# Questions at the helical face of an Hpt domain

## The target and its site

What is the target? It is an Hpt domain-containing protein from Cryobacterium, and the chain shown may be only one domain of it. Hpt domains typically relay phosphoryl groups in bacterial signalling.

Target sequence: MTREEGAHLEQAALRDLDEQLGGDSVPQQRFVGDFVALWGVRTERLERALDHAHLHDADVVLLSIRSTSRMLGAVRLEAEAALMHRAVLRGDVSVARAHLPRLCSLGTEACRDLKAHFSL

What is being edited? It is a nanobody of 120 residues, numbered sequentially along the chain shown.

Starting binder sequence: QVQLQESGGGLVQPGGSLRLSCAASGSYFFLSLPGWYRQTPGNQRELVATIIDEDFHTYADSLKGRFTISRENAENTVYLQMNSLKPEDTAIYYCKYLFLPASYGLKDYWGQGTQVTVSS

Where does the starting binder sit? It lies on a helical face of the target. Greasy residues L21, F31, V60, L63 and M71 lie there among polar S64 and S67, with arginines R42, R45, R66 and R70 close by and acidic D34 and D59 also in reach. All three CDR loops of the binder take part.

How far can the results be trusted? The structures are modelled, and every gain or loss in binding below is a model's prediction, not a measurement. Each step applies its edits to the current lead, meaning the best design so far.

## The CDR2 edge and the far end of CDR3

Step 1: what does T58D do, late in the binder's CDR2?

Result: it scores above the current lead and becomes the new one. T58 packs on the target's L89, whereas D58 forms salt bridges with the target's R66 and R86. Nearby, the binder's I52 gains packing on R66 and a backbone hydrogen bond to S67, while F56 loses R66, L98 loses L63 and L100 loses F31. The likely reason is charge: an acid suits a spot beside two arginines.

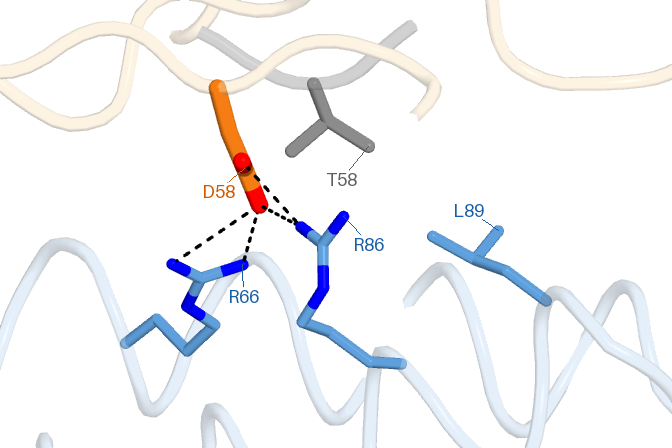
T58D, with the old side chain in gray, the new one in orange and target residues R66, R86 and L89 in blue. Dashes in these pictures mark polar contacts in a single prediction; the text follows the consensus of the predictions, so the two can differ.

Step 2: what does L106P do, towards the end of CDR3?

Result: it scores far below the current lead, which stays. L106 packs on the target's R42, V61 and S64, and P106 packs on R42, V60 and S64. The binder's L98 also trades V60 for L63. So similar a set of contacts does not explain so large a drop.

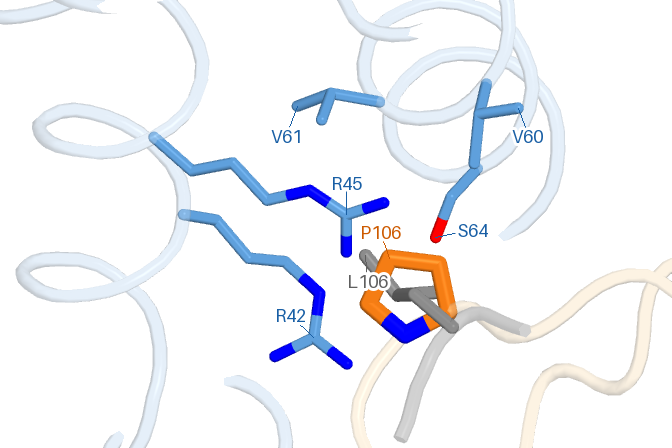
Close-up of L106P with target residues R42, R45, V60, V61 and S64.

Step 3: what do I52R, in CDR2, and L98F, in CDR3, do together?

Result: the pair scores below the current lead and is dropped. I52 packs on the target's R66 and R70, and its backbone hydrogen-bonds to S67; R52 holds no steady contact. F98 still packs on V60, as L98 does. The whole pose shifts: the binder's Y28 gains L21, F31 and a hydrogen bond to the backbone of P27, while L33 loses S67, Y37 its hydrogen bond to D59, and L47 its packing on L89. A positive charge at 52 probably sits badly near two arginines, though the pair cannot be separated.

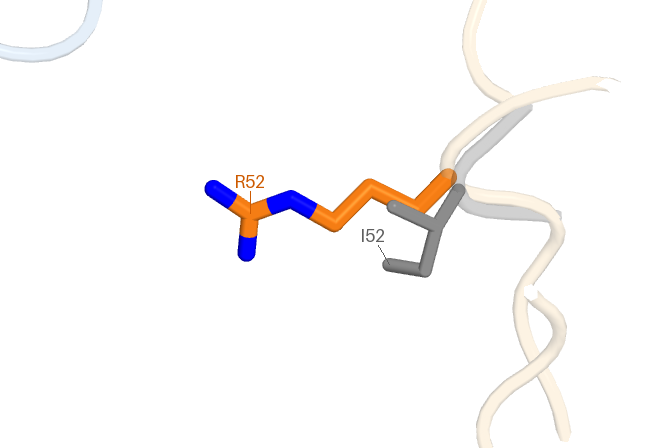
Close-up of I52R, with the old binder laid onto the new pose and no target residue near enough to draw.

Step 4: what does Y59T do, just after D58?

Result: it falls far below the current lead, which stays. Y59 only grazes the target's R86, and T59 has no lasting contact. Elsewhere, Y28 gains L21, L31 gains F31 and F56 gains E78, while I52 loses its backbone hydrogen bond to S67 and W110 loses H56. These changes do not clearly account for the size of the loss.

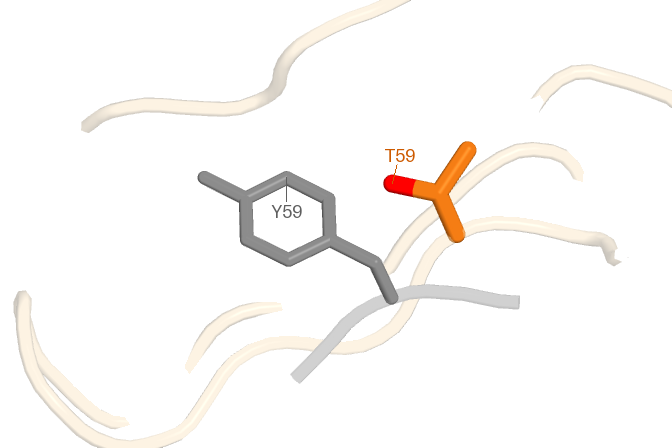
Close-up of Y59T, with no target residue near enough to draw.

## The greasy centre and its rim

Step 5: what does L100N do, in the middle of CDR3?

Result: it scores far below the current lead, which remains. L100 packs on the target's S64 and T68. The model cannot place N100 with confidence, so its contacts are unknown. A polar side chain is probably a poor stand-in for a greasy leucine here.

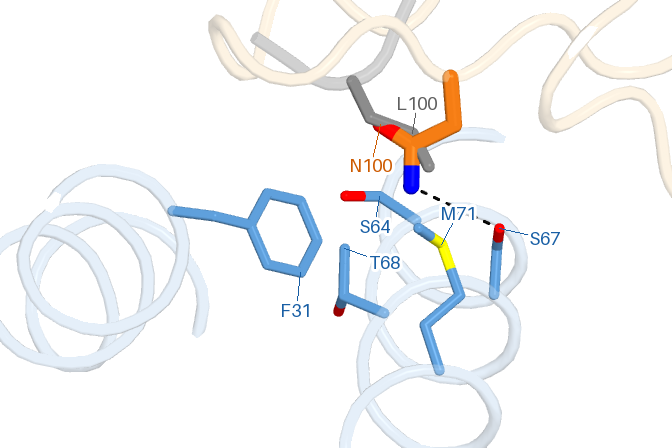
Close-up of L100N with target residues F31, S64, S67, T68 and M71.

Step 6: what do E54S, in CDR2, and L106N, in CDR3, do together?

Result: the pair lands far below the current lead and is dropped. E54 and S54 both touch the target's Q20 only lightly. L106 packs on R42, V61 and S64, but N106 makes only slight contact with L38, R42 and R45. The binder's L31 and L100 gain F31, while K96 loses its salt bridge with D59. Perhaps N106 gives up leucine's packing without a firm hydrogen bond in return, but E54S is not ruled out as a cause.

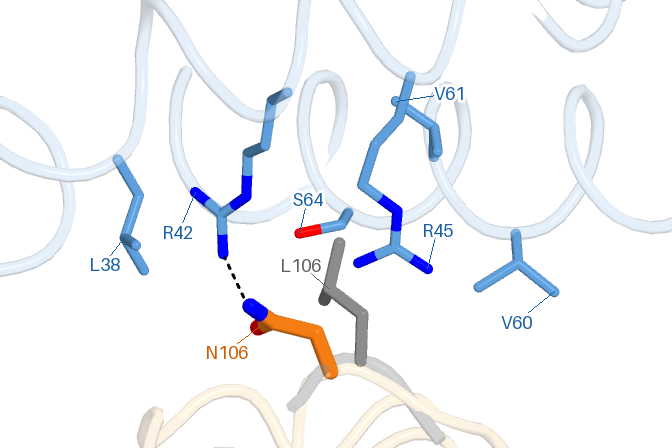
Close-up of L106N with target residues L38, R42, R45, V60, V61 and S64.

Step 7: what do I52T and A102S, in CDR2 and CDR3, do together?

Result: far below the current lead, so neither is kept. I52 packs on the target's R66 and R70 and bonds to S67 through its backbone; A102 packs on D34. Neither new residue is placed reliably. Threonine is smaller than isoleucine and may fill position 52 less well, but the pair leaves the cause open.

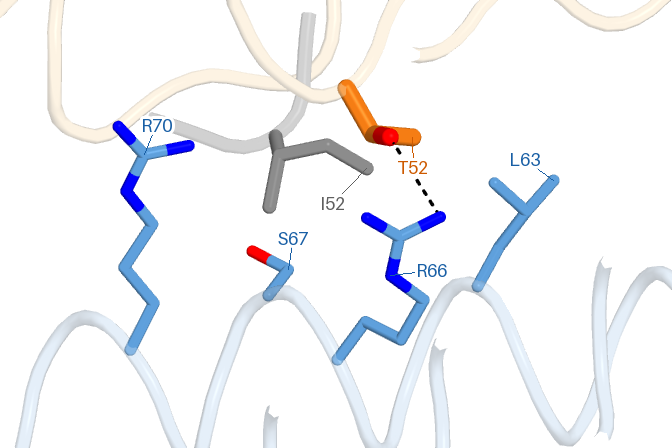
Close-up of I52T with target residues L63, R66, S67 and R70.

Step 8: what do I52E and L98T do together, again in CDR2 and CDR3?

Result: this pair also scores far below the current lead, which stays. I52 has the contacts just described, and L98 packs on the target's V60. Both new side chains lack a trustworthy position. An acid near R66 and R70 sounds favorable on charge alone, yet the prediction disagrees, and no contacts are available to say why.

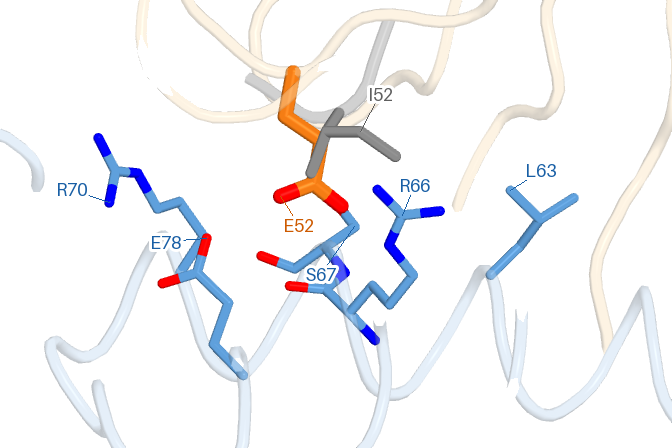
Close-up of I52E with target residues L63, R66, S67, R70 and E78.

Step 9: what do T50L, at the start of CDR2, and D108I, late in CDR3, do together?

Result: they score far below the current lead and are not kept. T50 packs on the target's L63, and D108 hydrogen-bonds to H56. Neither replacement can be located securely. Isoleucine's side chain cannot hydrogen-bond, so the link to H56 is probably lost, but T50L may matter as well.

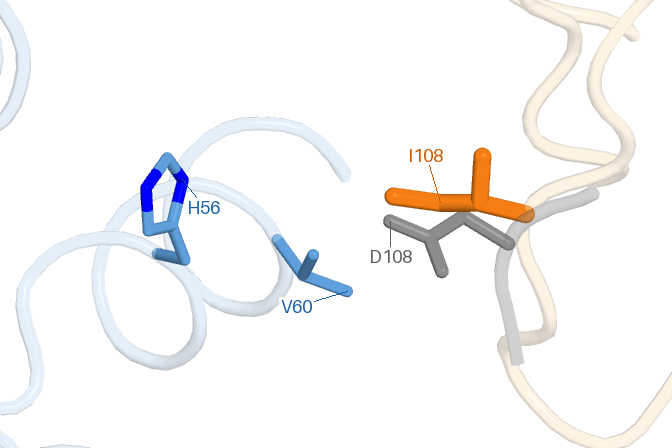
Close-up of D108I with target residues H56 and V60.

## Position 52 and its surroundings

Step 10: what do I52Q and F56Y do together, both in CDR2?

Result: the pair scores above the current lead and replaces it. Where I52 packs on the target's R66 and R70 and uses its backbone to reach S67, the Q52 side chain hydrogen-bonds to S67 and to that residue's backbone, and packs on S67 and R70. F56 packs on R70 alone; Y56 packs on both R66 and R70. The binder's L31 and L100 gain F31 and L98 gains L63, while D53 loses its packing on R70, K96 its salt bridge with D59, and L100 its hold on T68. A long, uncharged polar side chain seems to suit S67, though the two edits share the credit.

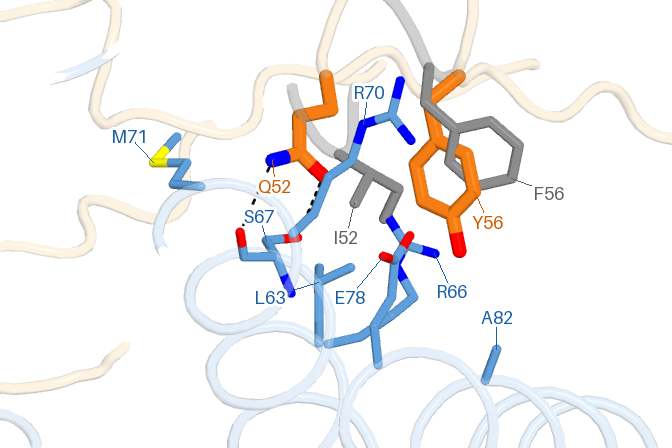
Close-up of I52Q and F56Y with target residues L63, R66, S67, R70, M71, E78 and A82.

Step 11: what does L100Y do in the middle of CDR3?

Result: it scores far below the current lead, which stays. L100 packs on the target's F31, S64, S67 and M71; Y100 packs on F31, S67, T68 and M71. The binder's A102 gains a backbone hydrogen bond to D34, and L33 loses S67. The contacts hardly explain the fall, though tyrosine's greater bulk may fit poorly.

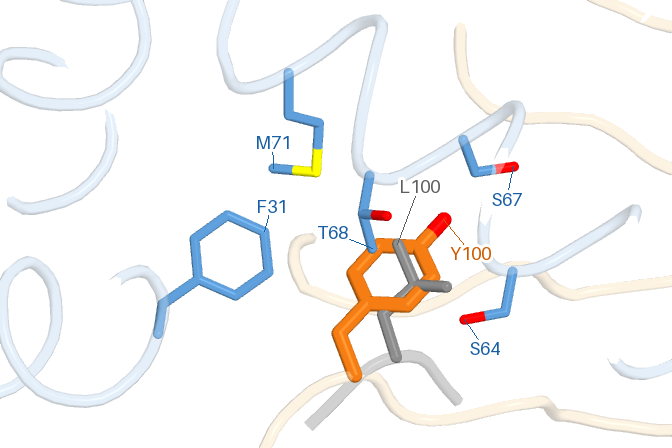
Close-up of L100Y with target residues F31, S64, S67, T68 and M71.

Step 12: what do E54S, in CDR2, and K107Y, in CDR3, do together?

Result: far below the current lead, so both are dropped. Position 54 has no steady contact before or after. K107 just reaches the target's V60, and Y107 loses even that. The binder's L100 swaps S67 for T68. Such small changes leave the large drop unexplained.

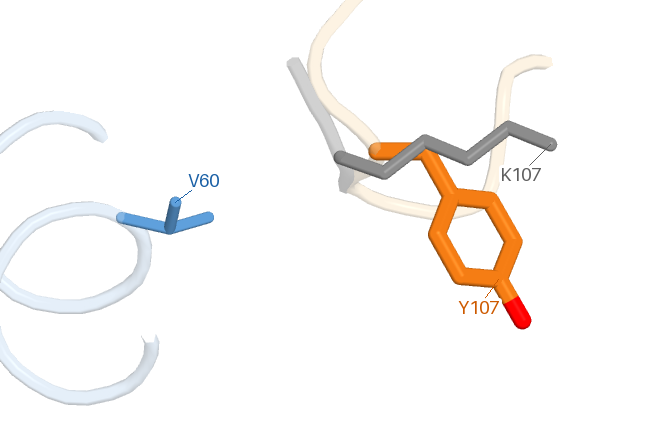
Close-up of K107Y with target residue V60.

Step 13: what do Q52T, in CDR2, and S103G, in CDR3, do together?

Result: they fall far below the current lead, which holds. Q52 hydrogen-bonds to S67 and its backbone and packs on S67 and R70; S103 has no steady contact. The model is unsure where either new residue goes. Threonine is shorter than glutamine and may not match its contacts, but S103G could also contribute.

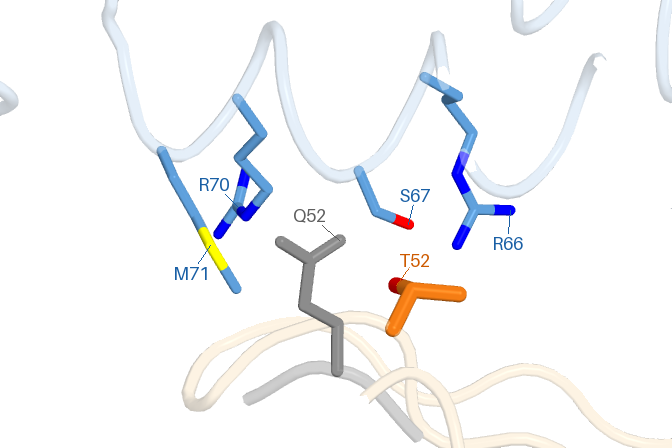
Close-up of Q52T, laid onto the earlier design's pose, with target residues R66, S67, R70 and M71.

Step 14: what do E54S and D108G do together, in CDR2 and CDR3?

Result: the pair scores below the current lead and is dropped. Position 54 again touches nothing steadily. D108, which in this lead merely brushes the target's V60, becomes a glycine with no steady contact. The binder's Y56 even gains a hydrogen bond to E78, so the contacts do not explain the loss.

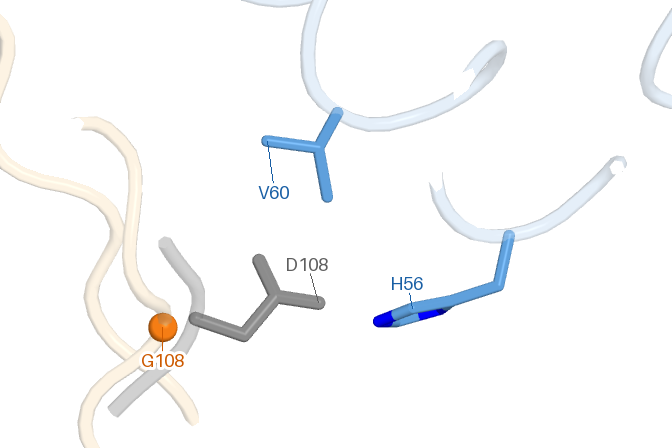
Close-up of D108G with target residues H56 and V60.

## CDR1, the arginines and position 106

Step 15: what do L33V, in CDR1, and L106T, in CDR3, do together?

Result: they score above the current lead and become part of the new one. L33 packs on the target's L63 and S67, and V33 keeps only L63. L106 packs on R42, R45, V60, V61 and S64; T106 gives up that packing for a hydrogen bond to R42, and the backbone bond to R45 remains. The binder's Y56 gains a hydrogen bond to E78, and L100 loses S64. A small polar side chain may suit R42, but the gain belongs to the pair.

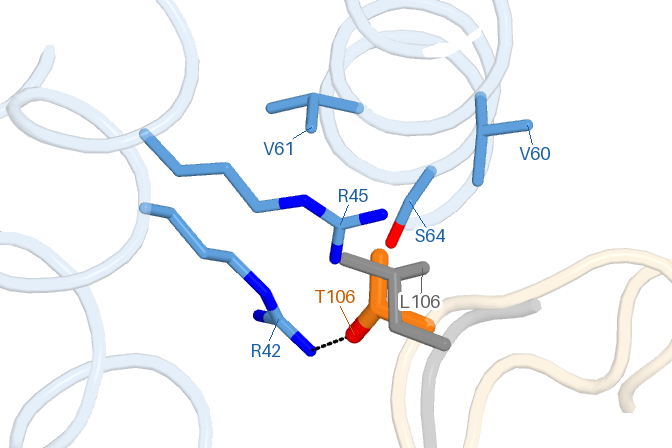
Close-up of L106T with target residues R42, R45, V60, V61 and S64.

Step 16: what do Q52T and T106P do together, in CDR2 and CDR3?

Result: far below the current lead, which stays. T52 keeps a hydrogen bond to the target's S67 and packing on it, but loses the bond to S67's backbone and the packing on R70. P106 loses both of T106's hydrogen bonds and only skims R42, R45, V60 and S64. The binder's L47 gains L89 and L100 gains S64, while F30 and L31 lose M71. Proline's side chain cannot hydrogen-bond to R42, a likely part of the cost.

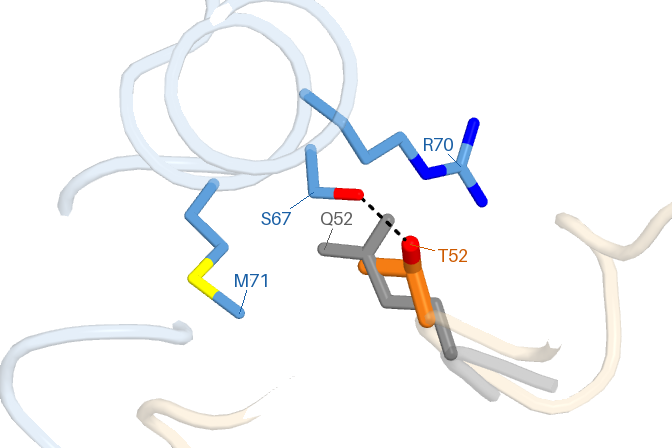
Close-up of Q52T with target residues S67, R70 and M71.

Step 17: what do F30R, in CDR1, and T106P do together?

Result: the pair scores below the current lead and is dropped. F30 packs on the target's L17, Q20, L21 and M71; R30 has only weak contact with E19 and D24. P106 packs on R42 and S64 and keeps the backbone bond to R45, without the side-chain bond to R42. The binder gains Y37 to D59, L47 to L89 and D58 to R86, but loses Y28 to L21, L31 to F31 and Q52 to R70. A charged arginine is probably a poor match for F30's largely greasy surroundings.

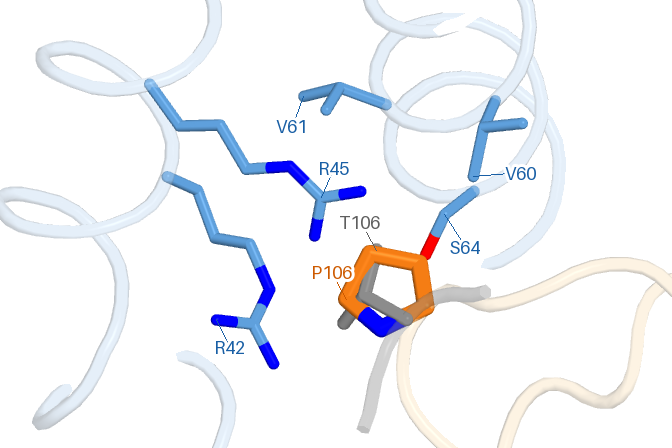
Close-up of T106P, from the pair with F30R, with target residues R42, R45, V60, V61 and S64.

Step 18: what do D53S, in CDR2, and T106P do together?

Result: they too score below the current lead, which stays. D53 forms a salt bridge with the target's R70, and S53 scarcely meets it. P106 packs on R42 and V60 and keeps the backbone bond to R45. The binder's F30 loses L17 and Q52 loses R70. Serine has no charge to pair with R70, which may add to the cost.

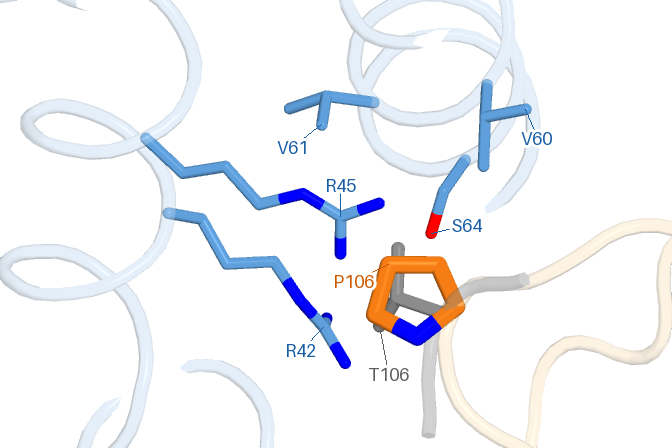
Close-up of T106P, from the pair with D53S, with target residues R42, R45, V60, V61 and S64.

Step 19: what does T106P do alone?

Result: it scores far below the current lead, which stays. P106 packs on the target's R42 and V60 and keeps the backbone bond to R45, but the side-chain bond to R42 is gone. D58 gains a salt bridge with R86, and F30 loses L17. The lost bond probably matters. Since this edit is costly alone, steps 17 and 18 cannot show that F30R or D53S does harm. Why the drop is larger here than in those pairs is unclear.

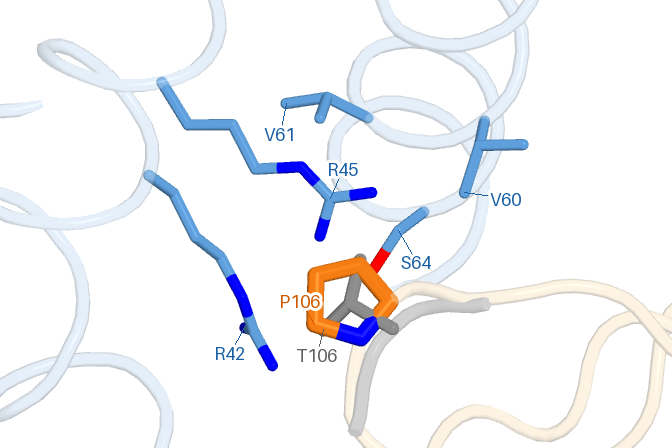
Close-up of T106P, made alone, with target residues R42, R45, V60, V61 and S64.

Which design ends as the best? It is the lead from step 15, carrying T58D, I52Q, F56Y, L33V and L106T, and it is predicted to score far above the start.

Final binder sequence: QVQLQESGGGLVQPGGSLRLSCAASGSYFFLSVPGWYRQTPGNQRELVATIQDEDYHDYADSLKGRFTISRENAENTVYLQMNSLKPEDTAIYYCKYLFLPASYGTKDYWGQGTQVTVSS

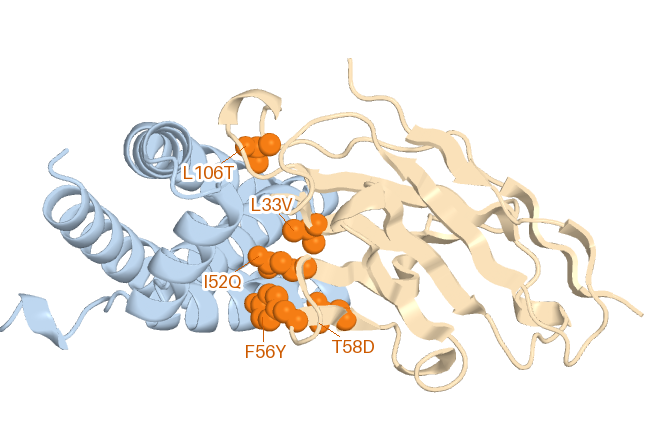
The whole final complex, with the target pale blue, the binder pale orange and the side chains that differ from the start as orange spheres.

## What this target wants from a binder

Which positions carry the modelled interface, and what do they need? The predictions favor a greasy centre: F30, L31 and V33 from CDR1, with L98 and L100 from CDR3, against target residues such as L21, F31, L63 and M71. Leucine at 100 has the clearest support, since polar N100 and bulkier Y100 each fail alone.

Around that centre, the predictions favor side chains matched to the arginines and S67. An acid at 58 is the one gain seen from a single edit, and D53 also pairs with R70. At 52, glutamine is favored, though its gain came with F56Y; arginine, glutamate and threonine there all came with losses, always beside another edit. At 106, threonine is favored, with its credit shared with L33V.

What is best avoided? Proline at 106 is the firmest warning, as it loses alone from both leucine and threonine. Y59 is also worth keeping, although its contacts do not show why. The warnings about E54S, T50L, A102S and changes at D108 are weaker, because each was tried only in company.